Antibody substitutions against a PilZ domain-containing protein

A loop leucine, met by several antibody side chains and lying near strands rich in arginine, marks this site on a PilZ domain-containing protein from unclassified Acidobacteriota. The binder is an antibody Fv. All structures and outcomes here are computed, and none is measured in a laboratory.

Target sequence: MVPGKTTSRPATSPSRRLTSRVPTPGDVWVYWRCHGREDVSRVRDMSMGGLFIETSEPKDEGVRARLDFLVQEGQIRADAEVRHASSGIGLGLKFTALSEQDRPKLAALLTRLRAARNSH

Starting antibody: VH: EVQLVQSGAEVKKPGESLKISCKGSGYTFEDYKIGWVRQMPGKGLEWMGIIDPEDSNTRYSPSFQGQVTISADKSISTAYLQWSSLKASDTAMYYCARNQGFFFRLDFWGQGTLVTVSS VL: DIVMTQSPDSLAVSLGERATINCKSSQSVLHKKANIHFLAWYQQKPGQPPKLLIYWGNFLASGVPDRFSGSGSGTDFTLTISSLQAEDVAVYYCQQSYGDPLTFGQGTKVEIK

Residues are numbered sequentially along each chain, without an antibody numbering scheme. Each mutant is made from the running best, initially the starting antibody, and compared with it.

What happens when light-chain isoleucine 36 changes to lysine?

Prediction: The mutant comes out far behind. In CDR-L1, the isoleucine only grazes target Leu70 and Val71, yet with lysine the complex cannot be modelled with confidence. A charge may be poorly tolerated beside these nonpolar residues, though there is no reliable structure to confirm it.

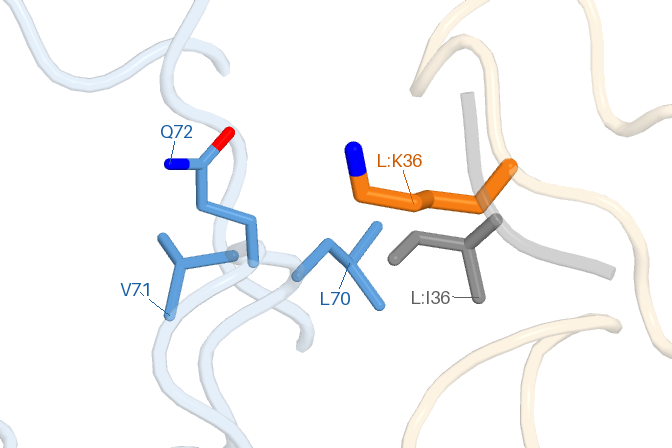
Light-chain isoleucine 36 (gray, old) to lysine (orange, new), with target Leu70, Val71 and Gln72 in blue. Only one of the repeated predictions is pictured each time, with dashes for its possible hydrogen bonds; a bond that most other predictions lack is treated as absent in the text.

What about heavy-chain glutamate 30 to threonine?

Prediction: Computed binding holds about level. Either residue at this CDR-H1 position makes a backbone hydrogen bond with target Arg33, which suggests that the side chain matters little. Heavy-chain Asp31 loses its own backbone bond with Arg33, while heavy-chain Tyr32 gains a hydrogen bond to target Arg77.

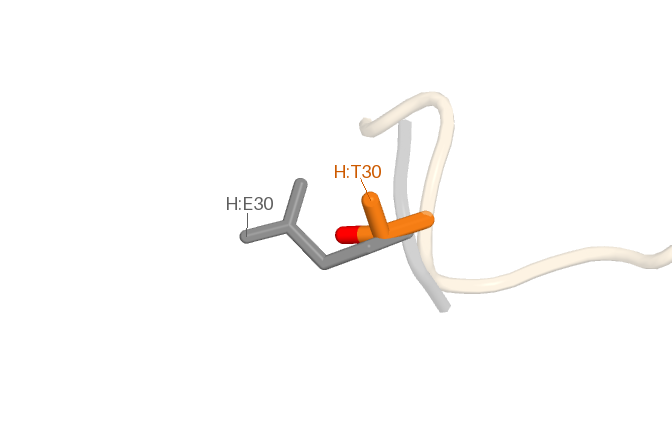
Heavy-chain glutamate 30 to threonine, with no target residue near enough to draw.

How does light-chain phenylalanine 59 to threonine fare?

Prediction: It is expected to be a weaker binder. The CDR-L2 phenylalanine lies against target Gln72 and Gly74, and the mutant yields no dependable binding geometry. Glycine leaves the loop backbone open to a flat ring, and threonine is probably too small to cover that surface.

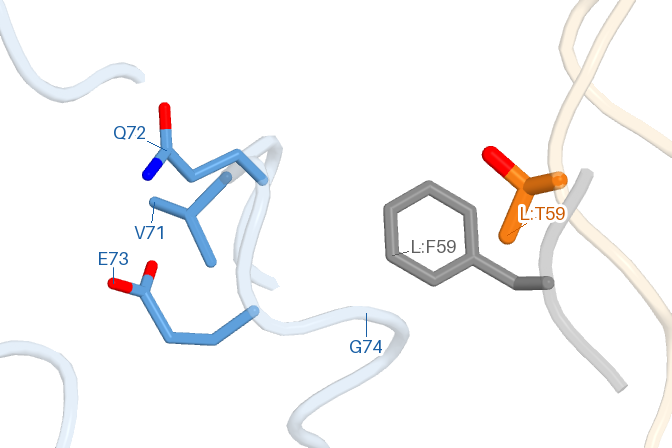
Light-chain phenylalanine 59 to threonine, beside target Val71, Gln72, Glu73 and Gly74.

What follows from light-chain serine 62 to leucine?

Prediction: Predicted affinity is essentially unchanged. The CDR-L2 serine hydrogen-bonds to target Gln101, which leucine only brushes. Heavy-chain Tyr32 gains a bond to target Arg77, while heavy-chain Phe102 and Phe103 lose packing on target Val40 and Leu70, respectively. The serine's bond appears dispensable.

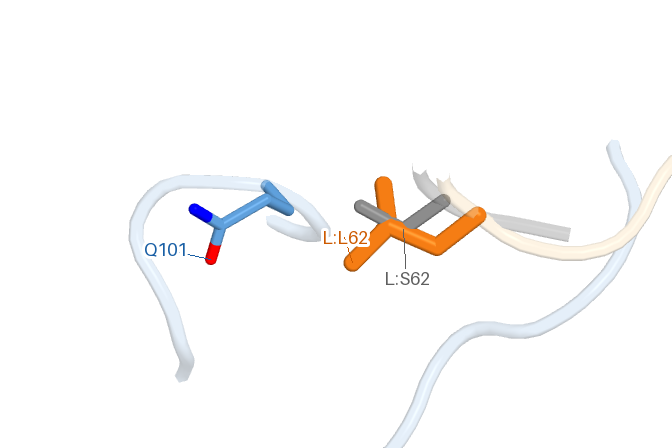
Light-chain serine 62 to leucine, near target Gln101.

What is the effect of heavy-chain aspartate 52 to glutamine?

Prediction: The mutant comes out roughly even. In CDR-H2, a salt bridge with target Arg33 gives way to simple packing on that arginine. Heavy-chain Glu30 and Asp31 also lose their backbone bonds with it, while light-chain His31 gains contact with target Leu70. The charge pair seems replaceable, perhaps with compensation elsewhere.

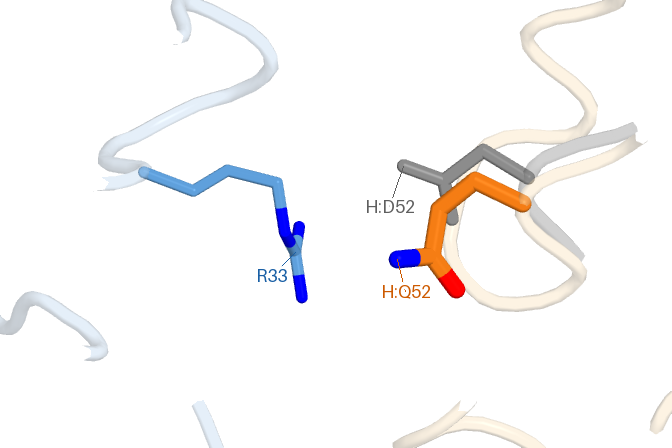
Heavy-chain aspartate 52 to glutamine near target Arg33, with the old binder superimposed on the new pose.

Where does heavy-chain phenylalanine 102 to proline lead?

Prediction: Computed binding goes up, and this mutant becomes the running best. The CDR-H3 phenylalanine rests on target Tyr31, Asp39 and Val40. Proline keeps Tyr31 and meets target Asp68 and Leu70, while neighboring heavy-chain Phe103 takes up the contact with Val40. Removing a bulky ring may let the loop settle more comfortably.

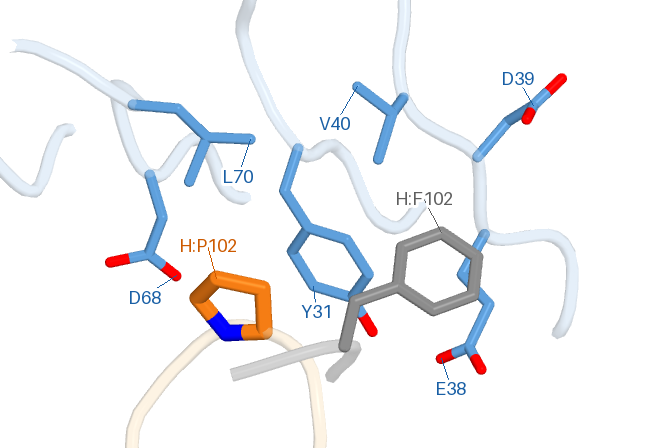
Heavy-chain phenylalanine 102 to proline, among target Tyr31, Glu38, Asp39, Val40, Asp68 and Leu70.

How does heavy-chain aspartate 31 to asparagine compare?

Prediction: The substitution is computed to be unfavorable. The CDR-H1 aspartate forms a salt bridge with target Arg64, whereas the neutral asparagine makes a backbone hydrogen bond with target Arg33. It may be that asparagine gives up the charge pair without adding enough contact in return.

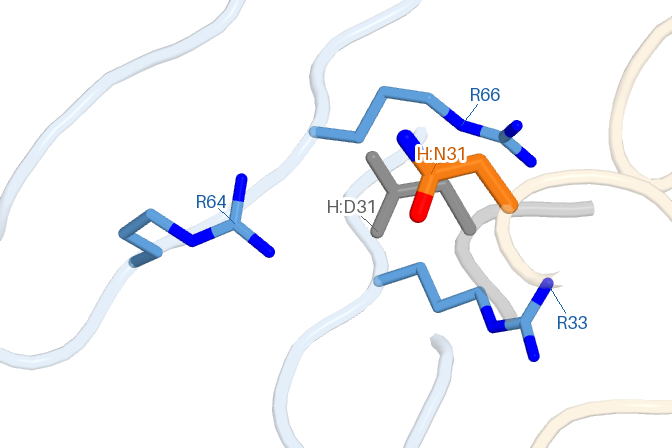
Heavy-chain aspartate 31 to asparagine, near target Arg33, Arg64 and Arg66.

And heavy-chain aspartate 107 to glutamate?

Prediction: There is little change in predicted affinity. In the running best, this CDR-H3 aspartate only just reaches target Arg77, and the longer glutamate forms a salt bridge with it. Closer pairing brings no clear benefit, possibly because a flexible acid pays for giving up motion and bound water.

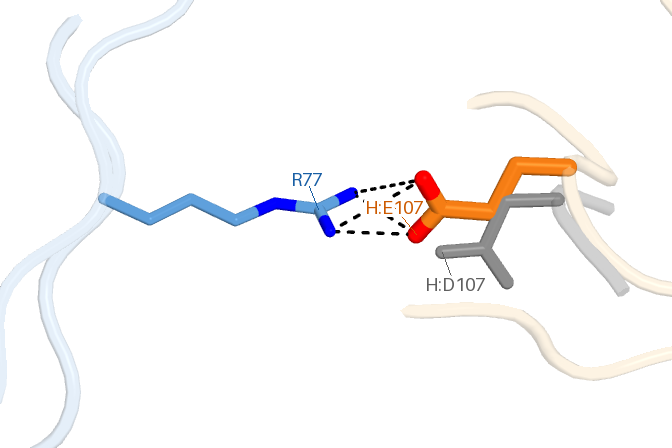
Heavy-chain aspartate 107 to glutamate, beside target Arg77.

What comes of light-chain histidine 31 to phenylalanine?

Prediction: The mutant comes out ahead, and the substitution joins the running best. The CDR-L1 histidine makes only glancing contact with target Val40, whereas phenylalanine packs against both Val40 and Leu70. A nonpolar ring plausibly suits these hydrocarbon side chains better than a polar one. Heavy-chain Gln100 also gains a hydrogen bond to target Arg77.

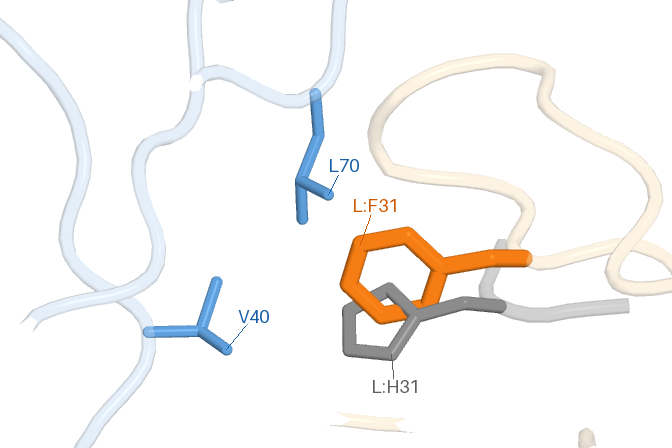
Light-chain histidine 31 to phenylalanine, with target Val40 and Leu70.

What does light-chain tryptophan 56 to glutamine do?

Prediction: Predicted affinity decreases. The CDR-L2 tryptophan spreads across target Leu70, Gly74 and Gln75, but glutamine merely skims target Val71. Losing that broad aromatic surface is the likely cost. Heavy-chain Glu54 also trades a salt bridge with target Arg33 for packing on target Gly36.

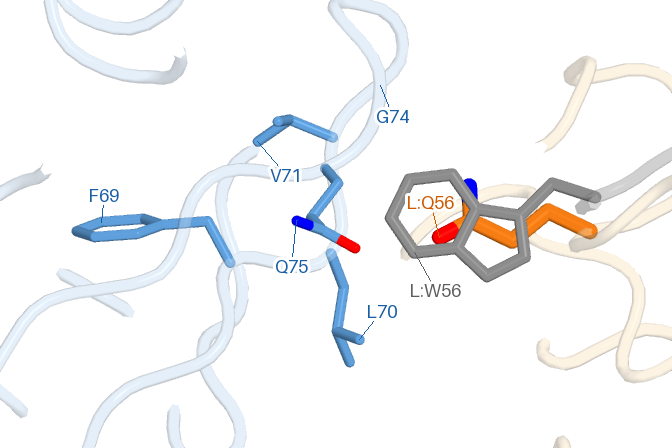
Light-chain tryptophan 56 to glutamine, beside target Phe69, Leu70, Val71, Gly74 and Gln75.

How does heavy-chain aspartate 31 to tyrosine turn out?

Prediction: It is expected to bind about as well as the running best. Salt bridges with target Arg64 and Arg66 disappear, but so does the like charge near target Asp79. Tyrosine packs on Arg66 and Asp79 and keeps the backbone bond with target Arg33. An acid is therefore not essential here, and the ring may supply compensation that asparagine lacks.

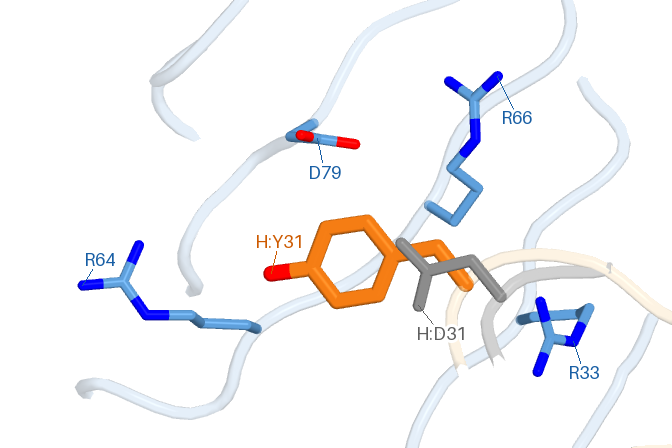
Heavy-chain aspartate 31 to tyrosine, among target Arg33, Arg64, Arg66 and Asp79.

What happens with heavy-chain aspartate 55 to proline?

Prediction: This is computed to be favorable, and it is carried forward in the running best. The CDR-H2 aspartate hardly meets target Gly36, while proline packs against it. A compact nonpolar residue probably suits this bare stretch of backbone better than an acid. The gain comes even though heavy-chain Glu54 loses its salt bridge with target Arg33 and heavy-chain Lys33 brings a like charge near that arginine.

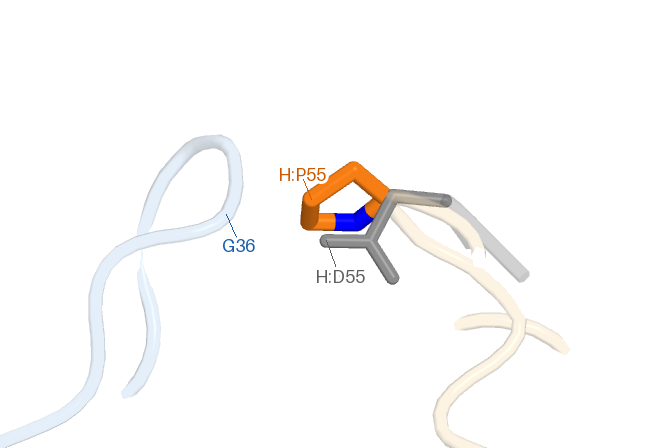
Heavy-chain aspartate 55 to proline, next to target Gly36.

What about heavy-chain arginine 105 to tyrosine?

Prediction: Computed binding stays much the same. Tyrosine preserves this CDR-H3 position's hydrogen bond to target Gln75 and removes a positive charge near target Arg77. Heavy-chain Tyr32 exchanges packing on target Arg66 for a bond to Arg77. Any relief may be offset as light-chain Phe31 and Ala34 lose packing on target Val40 and Leu70, respectively.

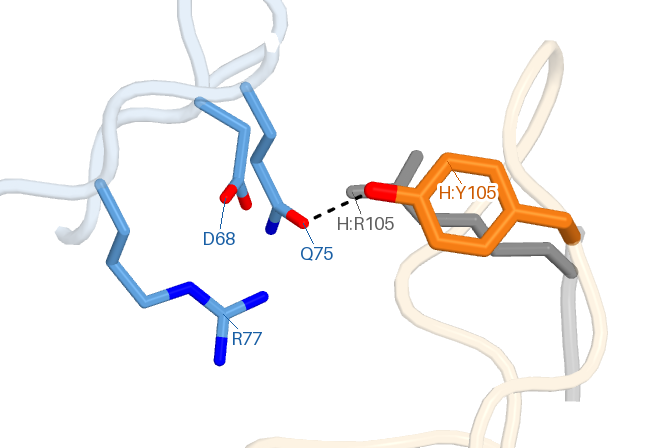
Heavy-chain arginine 105 to tyrosine, near target Asp68, Gln75 and Arg77.

How does heavy-chain proline 55 to valine fare?

Prediction: The mutant is neither ahead nor behind. Valine packs on target Gly36 as proline does, suggesting that compact nonpolar contact matters more than proline's rigidity. Heavy-chain Gln100 gains packing on target Arg77, and heavy-chain Lys33 no longer sits close to target Arg33, without a net benefit.

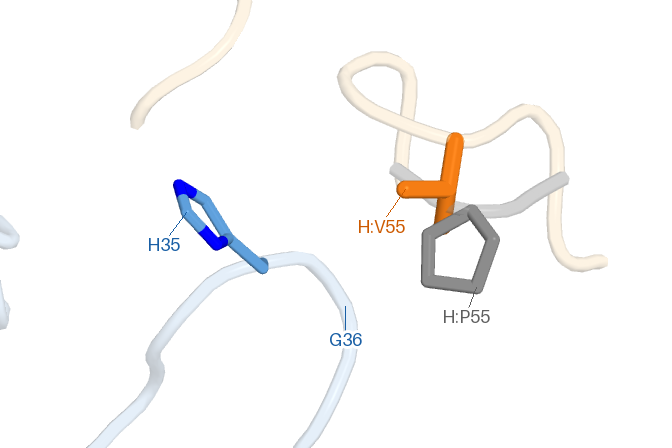
Heavy-chain proline 55 to valine, beside target His35 and Gly36.

What is the effect of heavy-chain proline 102 to isoleucine?

Prediction: Predicted affinity hardly moves. Proline rests on target Tyr31, whereas isoleucine only grazes target Glu38, and heavy-chain Gln100 shifts its packing from target Asp68 to Arg77. The contacts do not explain the tie. Proline's earlier gain may owe more to removing phenylalanine than to proline itself.

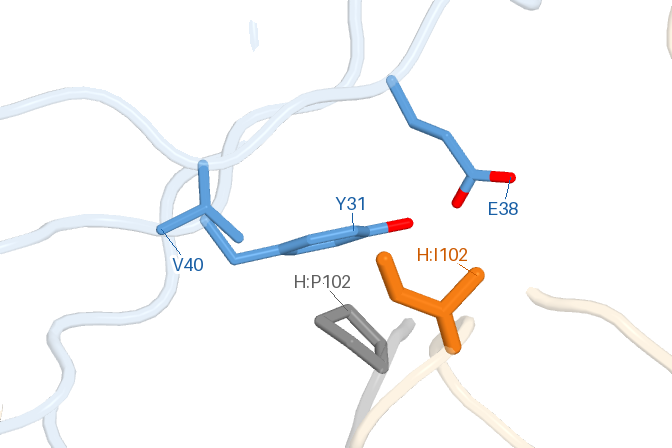
Heavy-chain proline 102 to isoleucine, with target Tyr31, Glu38 and Val40.

The overall best combines heavy-chain phenylalanine 102 to proline, light-chain histidine 31 to phenylalanine and heavy-chain aspartate 55 to proline. It comes out far ahead of the starting antibody in the prediction, with moderate confidence in the modelled interface.

Final antibody: VH: EVQLVQSGAEVKKPGESLKISCKGSGYTFEDYKIGWVRQMPGKGLEWMGIIDPEPSNTRYSPSFQGQVTISADKSISTAYLQWSSLKASDTAMYYCARNQGPFFRLDFWGQGTLVTVSS VL: DIVMTQSPDSLAVSLGERATINCKSSQSVLFKKANIHFLAWYQQKPGQPPKLLIYWGNFLASGVPDRFSGSGSGTDFTLTISSLQAEDVAVYYCQQSYGDPLTFGQGTKVEIK

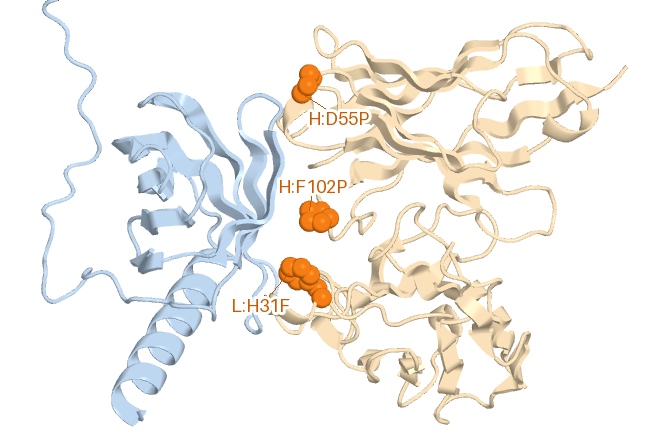
The whole final complex, with the target pale blue, the antibody pale orange and side chains that differ from the start as orange spheres.

What does this target want from a binder?

The predictions favor nonpolar cover for target Val40 and the loop from Leu70 to Gln75, supplied by aromatic rings at light-chain 31, 56 and 59 and by isoleucine at light-chain 36. They also favor proline or valine at heavy-chain 55, against target Gly36, and an aliphatic residue such as proline or isoleucine over phenylalanine at heavy-chain 102.

The polar contacts appear more forgiving. Heavy-chain 31 accepts aspartate or tyrosine beside target Arg66, heavy-chain 105 reaches target Gln75 with arginine or tyrosine, and tighter charge pairing with target Arg77 brings no computed gain. The substitutions to avoid, by these predictions, are lysine at light-chain 36, smaller polar residues in place of the rings at light-chain 56 and 59, and asparagine at heavy-chain 31.